Target, rubrerythrin from an Oscillospiraceae bacterium: MTDNEMKAFIGFQQGELDAVEMYKKLAQLTKSDKLREAFLDAAKDEGRHAAILYKFTGTQLTPDSKLANIIEKAYKVAPKRILLQGVALGEQFGGNGYRPYIADYPELESIMFDEYKHRDIMRKLSKEK

Starting antibody Fv, with heavy (HC) and light (LC) chains each numbered sequentially: VH: EVQLVESGGGLVQPGGSLRLSCAASGFTFRSYDRHWVRQAPGKGLEWVASIYRVVGFESYADSVKGRFTISADTSKNTAYLQMNSLRAEDTAVYYCARLRTNYPTYSRSGVSFAYWGQGTLVTVSS VL: DIQMTQSPSSLSASVGDRVTITCRASQSTSLFFAWYQQKPGKAPKLLIYSASNLASGVPSRFSGSRSGTDFTLTISSLQPEDFATYYCQQTLIGDTFGQGTKVEIK

Computed backbone of the complex, before any changes:
Amino acid sequence: MTDNEMKAFIGFQQGELDAVEMYKKLAQLTKSDKLREAFLDAAKDEGRHAAILYKFTGTQLTPDSKLANIIEKAYKVAPKRILLQGVALGEQFGGNGYRPYIADYPELESIMFDEYKHRDIMRKLSKEK
Amino acid sequence: EVQLVESGGGLVQPGGSLRLSCAASGFTFRSYDRHWVRQAPGKGLEWVASIYRVVGFESYADSVKGRFTISADTSKNTAYLQMNSLRAEDTAVYYCARLRTNYPTYSRSGVSFAYWGQGTLVTVSS
Amino acid sequence: DIQMTQSPSSLSASVGDRVTITCRASQSTSLFFAWYQQKPGKAPKLLIYSASNLASGVPSRFSGSRSGTDFTLTISSLQPEDFATYYCQQTLIGDTFGQGTKVEIK
């Protein structure tokens, strides 16, 4: 693993930790049992991803609450459709970030596909009442 | 120098409960990960549960899902295994383990259980 | 779950023998693979991490190799202190062990 790859994987690890906090916050805020279940399932996946990346980097990180705080503020003022489409866009960019590393690190492919799975789930939920 | 010490083993009846502790010491230690591995008398090693405290992720072997809960108290550098609905096949020495994570830059490293406690015996018997 | 199939379950050998123990993973673990030595009444000891890297203080007579999902632990010249049980483990996720190989004195 090169220094540049290590820096990238530490960034992925931080992103996964921050996504766990974001989805936990969303689960706490929603009154919909369906949305809460989806958010908690996504949080669990992001936690598994963070654990895998921790095994690559050996680096202790702590969650950054900035994303969760932004999501909490947006929850109070944005329509659900817009909020969830924004989350879906974040998942798409997250997945795209893994793509250059799949050839050398095939273990990351399932993580990339989980990001796209979360994107698709959030898009679907954004279109439901 | 990292040291792991398990405690809380003993004799318990089937259907009973027991809580194991794994205390860590030796340096400015943070509870990032803890793992429980058990070994029934005369048998092999069986991974039981893992917690990655900072990432909020726990995982369990199928044989213990729904009955065992792993947790950690970072202020005490201690992990716990809450064992409920115990069965005779849960009889084992329970080891606590931790990953070694300080690998050199420029090497692709898989982390492994480099630190182990000495184990605590749990006997589930009528 | 990734299943680890270890063989043989036991073997008898003499001091000086070359010993080979194999392990097959049910799916790719890449370099997330380790070997452990365990002596009676003791906790396991890490021998090999990342499929082929010797842990600190492990003698050079131990070596590990990988070919796809097949992993091999080799002891080039068995010593009296090497009579023990050996376990493989995948460490990607779910951290499952092989069944173990008991190496006994002939």

All structures and binding outcomes here were predicted from models of the interface, not measured.

## Candidate 1

LC Thr29Ile + LC Thr91Leu outperformed the starting design in silico and became the baseline. LC Ile29, in CDR-L1, grazed target Glu107, whereas threonine had made no lasting contact. In CDR-L3, LC Leu91 kept the hydrogen bond to target Lys55, which used the binder's backbone and so did not require threonine. Elsewhere, LC Ile93 settled against target Arg48, and HC Asp33 lost its hydrogen bond to target Tyr54. Neither swap could be credited alone.

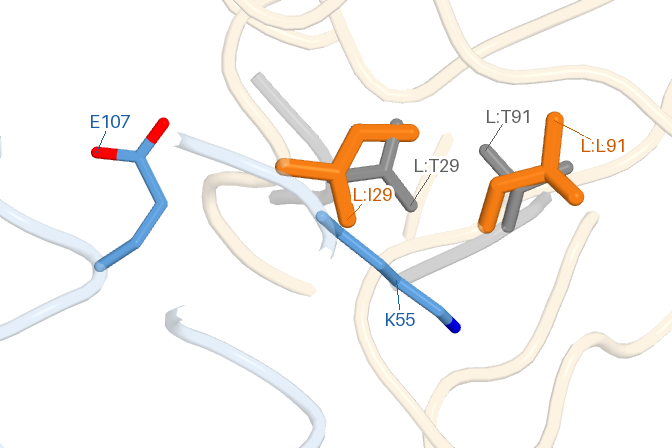
LC Thr91Leu and LC Thr29Ile, with old side chains gray, new ones orange, and target Lys55 and Glu107 blue. Throughout, dashed lines are the polar contacts of just the one model drawn; the text goes by what most predictions agree on, which may be fewer bonds.

## Candidate 2

HC Val55Ala + HC Phe57Thr + HC Leu99Phe gave a large predicted loss. In CDR-H2, HC Val55 had rested on target Leu17, and HC Phe57 on target Gly47 and Arg48. Their smaller replacements made only glancing contacts, and the pose shifted, although HC Phe99 reached target Tyr54 as well as Lys55. Glycine leaves a helix surface open to a flat ring, so removing that ring may have been costly.

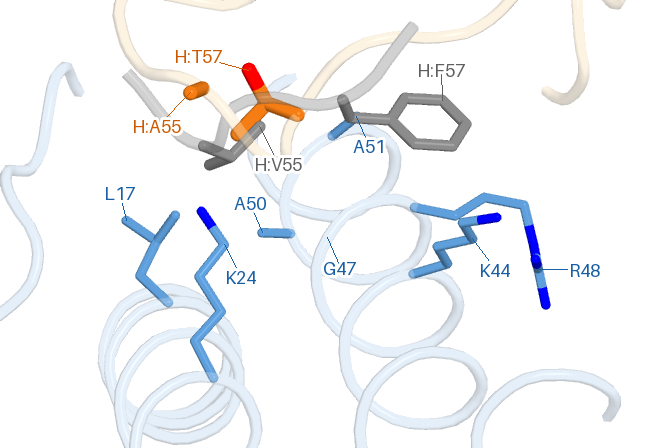
HC Phe57Thr and HC Val55Ala near target Leu17, Gly47 and Arg48.

## Candidate 3

HC Tyr32Phe + HC Ser109Thr + LC Ser30Arg sharply reduced predicted binding. In the baseline, HC Tyr32 lay against target Tyr54 and Gln60, HC Ser109 brushed target Lys55 and Phe56, and LC Ser30 hydrogen-bonded to target Glu107. Arginine might seem a natural partner for glutamate, but the candidate could not be placed reliably, leaving the cause unresolved.

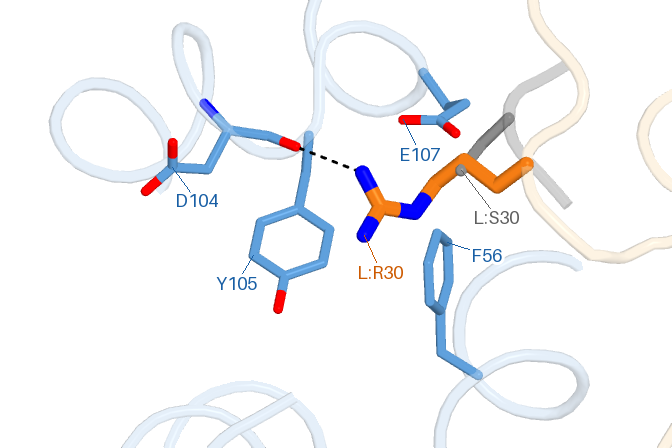
LC Ser30Arg with target Phe56, Asp104, Tyr105 and Glu107.

## Candidate 4

HC Leu99Val + HC Thr101Ser made a poorer predicted binder. In CDR-H3, HC Leu99 had contacted target Lys55, and HC Thr101 target Tyr54 and Gly58. Both trimmed side chains lost their hold, suggesting that reach mattered here. The binder shifted, gaining some CDR-H2 contacts but separating HC Tyr32 and HC Tyr52 from target Tyr54.

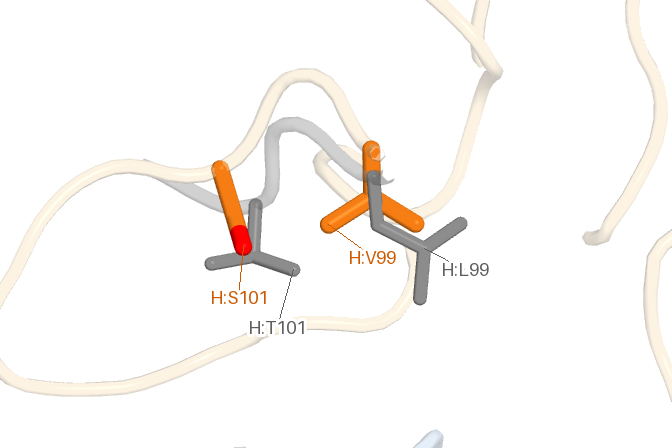
HC Thr101Ser and HC Leu99Val, with the old binder laid onto the new pose.

## Candidate 5

HC Asp33Asn + HC Arg108Tyr was expected to reduce affinity greatly. HC Asn33 lost aspartate's light touch on target Tyr54, while HC position 108 traded target Tyr105 for Phe56. The pose moved and HC Tyr32 left target Tyr54 and Gln60, which probably outweighed the new aromatic contact.

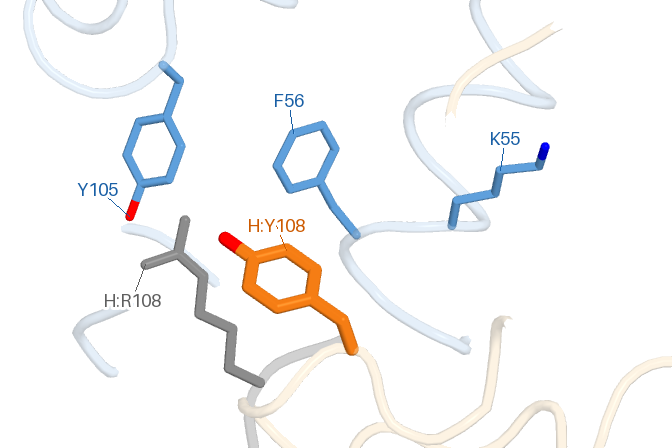
HC Arg108Tyr near target Lys55, Phe56 and Tyr105, with the old binder laid onto the new pose.

## Candidate 6

LC Ser28Arg + LC Leu91Trp underperformed the baseline in silico. LC Arg28 gave up serine's faint contacts with target Pro106 and Glu107. LC Trp91 kept the backbone hydrogen bond to target Lys55 and added packing there. However, the binder shifted, perhaps to fit the bulky ring, parting HC Tyr32 from target Tyr54 and LC Ile93 from target Arg48.

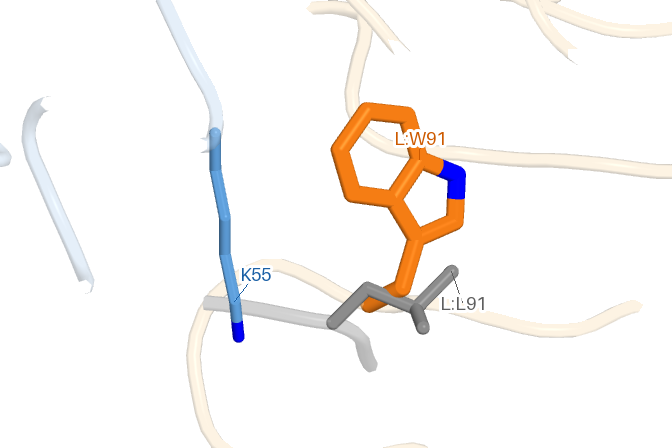
LC Leu91Trp beside target Lys55.

## Candidate 7

With HC Tyr52His + LC Leu91Phe, predicted binding fell steeply, and no dependable pose emerged. HC Tyr52, in CDR-H2, had covered target Ala51, Tyr54 and Lys55 while hydrogen-bonding to that lysine. Histidine may have been too short to do both jobs, though the ring at LC position 91 could also have contributed.

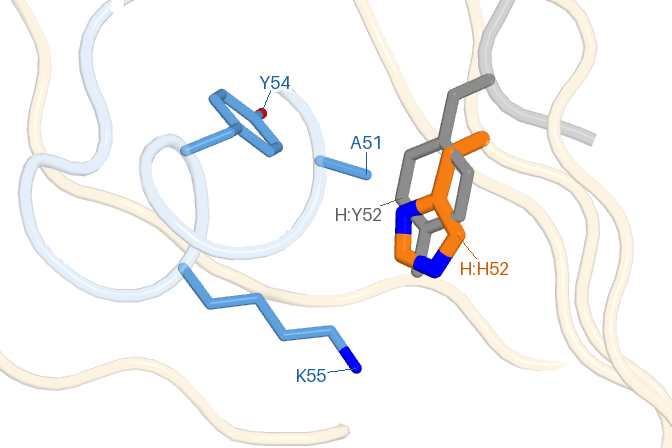
HC Tyr52His with target Ala51, Tyr54 and Lys55.

## Candidate 8

HC Tyr52Ile + LC Leu92Tyr produced a much poorer predicted binder. Isoleucine offered neither the ring nor the hydroxyl of HC Tyr52. LC Leu92 had leaned on target Glu107 and bonded through its backbone to target Lys55. Either swap might have disturbed the contacts around that lysine, but the model was too uncertain to show how.

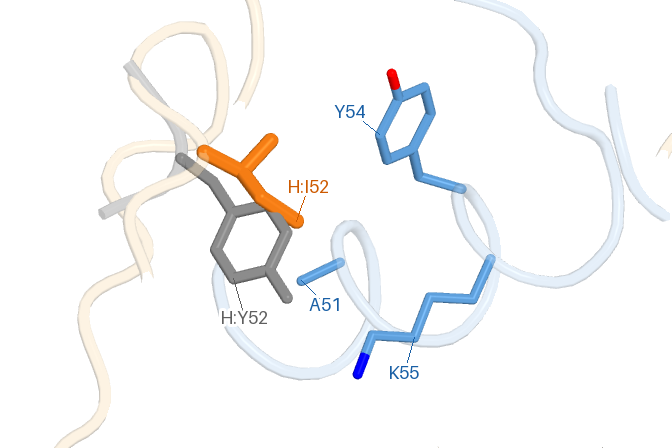
HC Tyr52Ile beside target Ala51, Tyr54 and Lys55.

## Candidate 9

HC Leu99Glu + LC Leu91Trp + LC Leu92Phe brought a large predicted loss. All the replaced leucines had contacted target Lys55, through packing or backbone hydrogen bonds. Glutamate could in principle pair with lysine, yet no reliable pose was found. Burying a charge and crowding CDR-L3 with rings were both plausible costs.

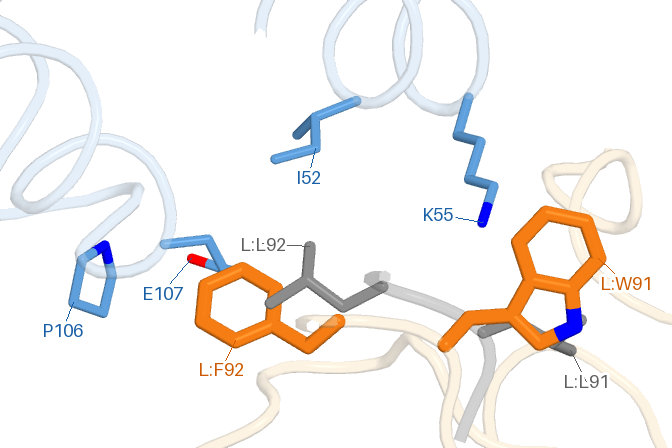
LC Leu92Phe and LC Leu91Trp laid onto the earlier pose, near target Ile52, Lys55, Pro106 and Glu107.

## Candidate 10

HC Asp33Ser + HC Tyr52Asp + HC Ser107Asn underperformed by a wide margin in silico, and its placement was uncertain. HC Asp33 had only skimmed target Tyr54, and HC Ser107 had no stable partner. Losing the broad ring of HC Tyr52 from the target helix was therefore the likeliest explanation, though that swap was not isolated.

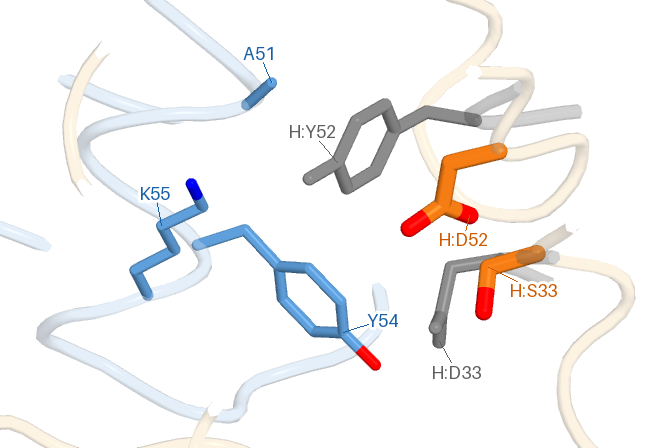
HC Tyr52Asp and HC Asp33Ser with target Ala51, Tyr54 and Lys55.

## Candidate 11

HC Ser31Thr + HC Val55Ala + HC Phe57Tyr was expected to enhance affinity greatly and became the new baseline. HC Tyr57 kept a ring on target Gly47 and Arg48, and HC Ala55 met target Gly47 instead of Leu17. HC Thr31 lost a faint contact with target Gln60, while HC Asp33 regained its hydrogen bond to target Tyr54. HC Val55Ala had also appeared in candidate 2, so the small residue seemed acceptable in the right company, possibly that of a neighboring ring.

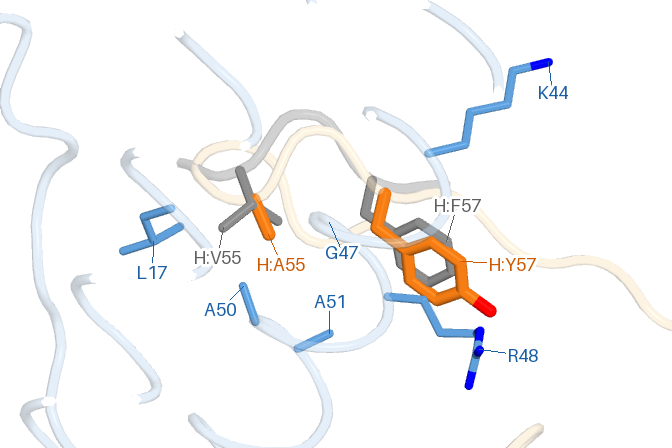
HC Phe57Tyr and HC Val55Ala near target Leu17, Lys44, Gly47 and Arg48.

## Candidate 12

HC Tyr32Leu + HC Tyr57Leu strongly reduced predicted binding. In CDR-H1, HC Leu32 no longer held target Tyr54 and Gln60, and neighboring HC Asp33 lost its hydrogen bond to that tyrosine. HC Leu57 retained target Arg48 but not Gly47. Branched leucine apparently could not reproduce the contacts of a flat ring.

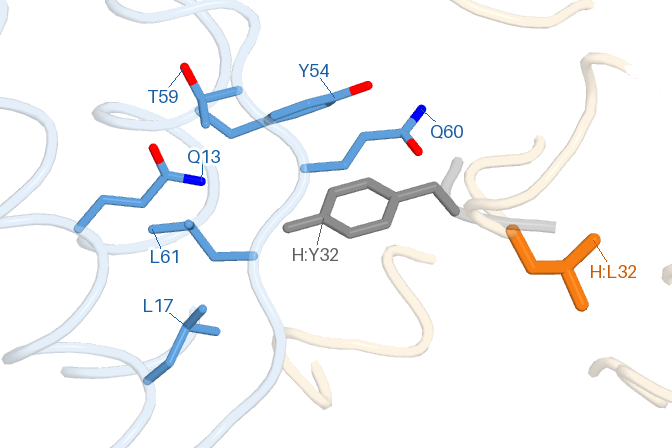
HC Tyr32Leu near target Tyr54, Thr59, Gln60 and Leu61.

## Candidate 13

HC Asp33Phe + HC Tyr57Asp was a far poorer predicted binder, with no trustworthy pose. Phenylalanine could not supply aspartate's hydrogen bond to target Tyr54, and HC Asp57 lacked the ring that had covered target Gly47 and Arg48. Any attraction to that arginine seemed insufficient to compensate.

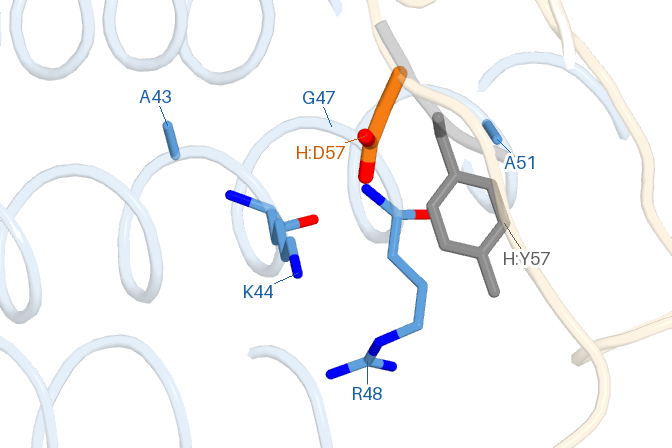
HC Tyr57Asp with target Lys44, Gly47 and Arg48.

## Candidate 14

HC Ser109Pro + LC Phe32Leu yielded a predicted gain and was carried forward as the baseline. HC Pro109 lightly touched target Met6 and Phe56, whereas serine had no steady partner, and LC Leu32 preserved phenylalanine's packing against target Lys55 and Phe56. Elsewhere, HC Leu99 reached target Tyr54, HC Tyr106 met target Asp3, and LC Ser28 hydrogen-bonded to target Glu107. Proline may have steadied CDR-H3, but the swaps were not tested separately.

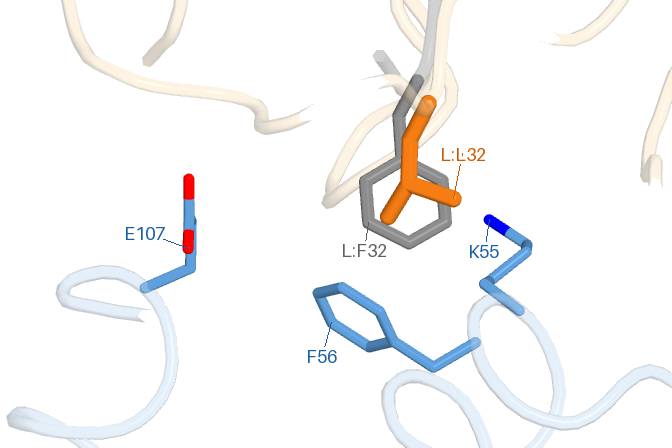
LC Phe32Leu beside target Lys55, Phe56 and Glu107.

## Candidate 15

HC Tyr57Gln + HC Tyr103Thr lowered predicted binding. HC Tyr57 had spanned target Lys44, Gly47 and Arg48, and glutamine held only the arginine. HC position 103 made no lasting target contact before or after, which pointed to the ring at HC position 57 as the more important loss.

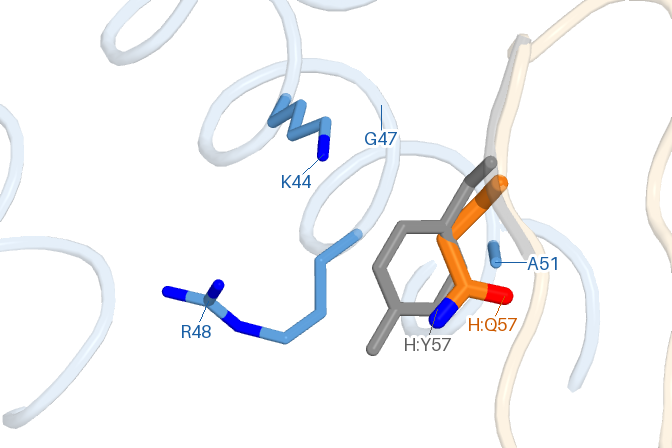
HC Tyr57Gln with target Lys44, Gly47, Arg48 and Ala51.

## Candidate 16

HC Tyr52Glu + HC Thr101Lys underperformed in silico. HC Glu52 stayed on target Ala51 and Tyr54 but, despite its opposite charge, lost tyrosine's packing and hydrogen bond with target Lys55. HC Lys101 kept target Gly58 and bonded to the backbone of target Thr57, but it left target Tyr54, as did HC Tyr32 and HC Asp33. New contacts elsewhere apparently did not offset these central losses.

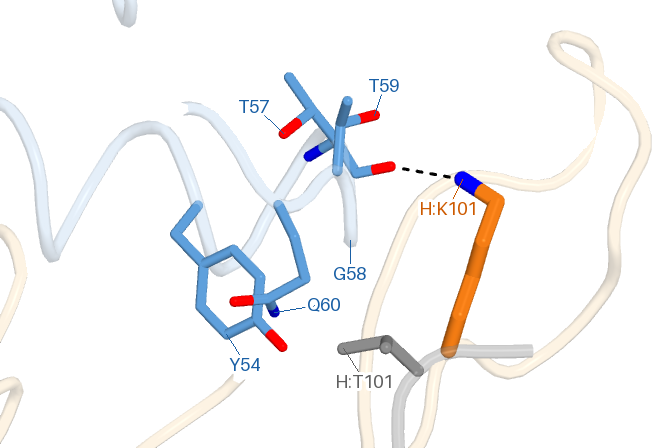
HC Thr101Lys near target Tyr54, Thr57 and Gly58.

## Candidate 17

HC Thr101Pro + LC Ser30Gly left predicted binding essentially unchanged, and the baseline stood. HC Pro101 kept target Gly58 but lost Tyr54. LC Gly30 merely brushed target Glu107, giving up serine's backbone hydrogen bond there and its contact with target Phe56. A new hydrogen bond between the backbones of HC Val111 and target Lys55 may have balanced these losses.

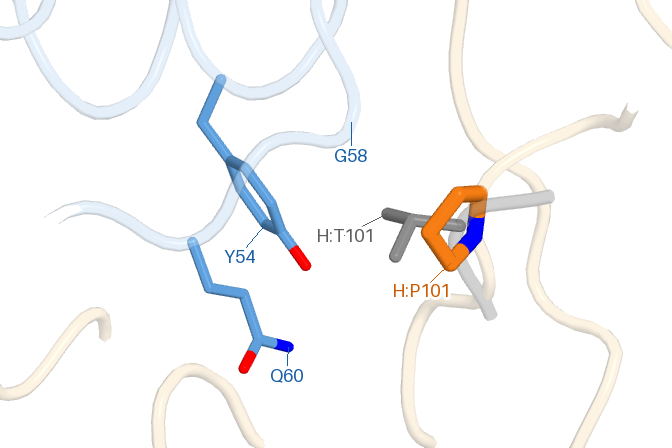
HC Thr101Pro with target Tyr54, Gly58 and Gln60.

## The final design

Candidate 14 was the best overall and a far better predicted binder than the start. It carried LC Thr29Ile + LC Phe32Leu + LC Thr91Leu and HC Ser31Thr + HC Val55Ala + HC Phe57Tyr + HC Ser109Pro.

Final sequence: VH: EVQLVESGGGLVQPGGSLRLSCAASGFTFRTYDRHWVRQAPGKGLEWVASIYRVAGYESYADSVKGRFTISADTSKNTAYLQMNSLRAEDTAVYYCARLRTNYPTYSRPGVSFAYWGQGTLVTVSS VL: DIQMTQSPSSLSASVGDRVTITCRASQSISLLFAWYQQKPGKAPKLLIYSASNLASGVPSRFSGSRSGTDFTLTISSLQPEDFATYYCQQLLIGDTFGQGTKVEIK

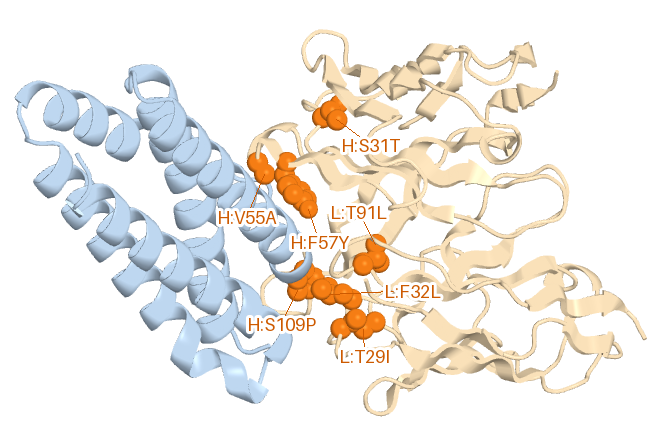
The final complex, with the target pale blue, the binder pale orange, and side chains that differ from the start as orange spheres.

## What the predictions favored

The confidently modeled final interface centered on target Tyr54 and Lys55. HC Tyr32, HC Tyr52, HC Leu99 and HC Thr101 surrounded the tyrosine, and HC Asp33 hydrogen-bonded to it. The lysine received packing from HC Tyr52, HC Leu99, HC Val111 and LC Leu32, hydrogen bonds with HC Tyr52 and the LC Leu91 backbone, and a salt bridge with LC Asp95.

The predictions favored tyrosines at HC positions 32, 52 and 57, the last lying across target Lys44, Gly47 and Arg48 beside a small HC Ala55. They also favored keeping aspartate at HC position 33, leucines at HC position 99 and LC positions 91 and 92, and small residues at LC positions 28 and 30 near target Glu107.

Candidates fared worse in silico when they replaced those tyrosines, put rings into CDR-L3, or traded an existing fit for a seemingly complementary charge. Because swaps always came in groups, these preferences remained inferences.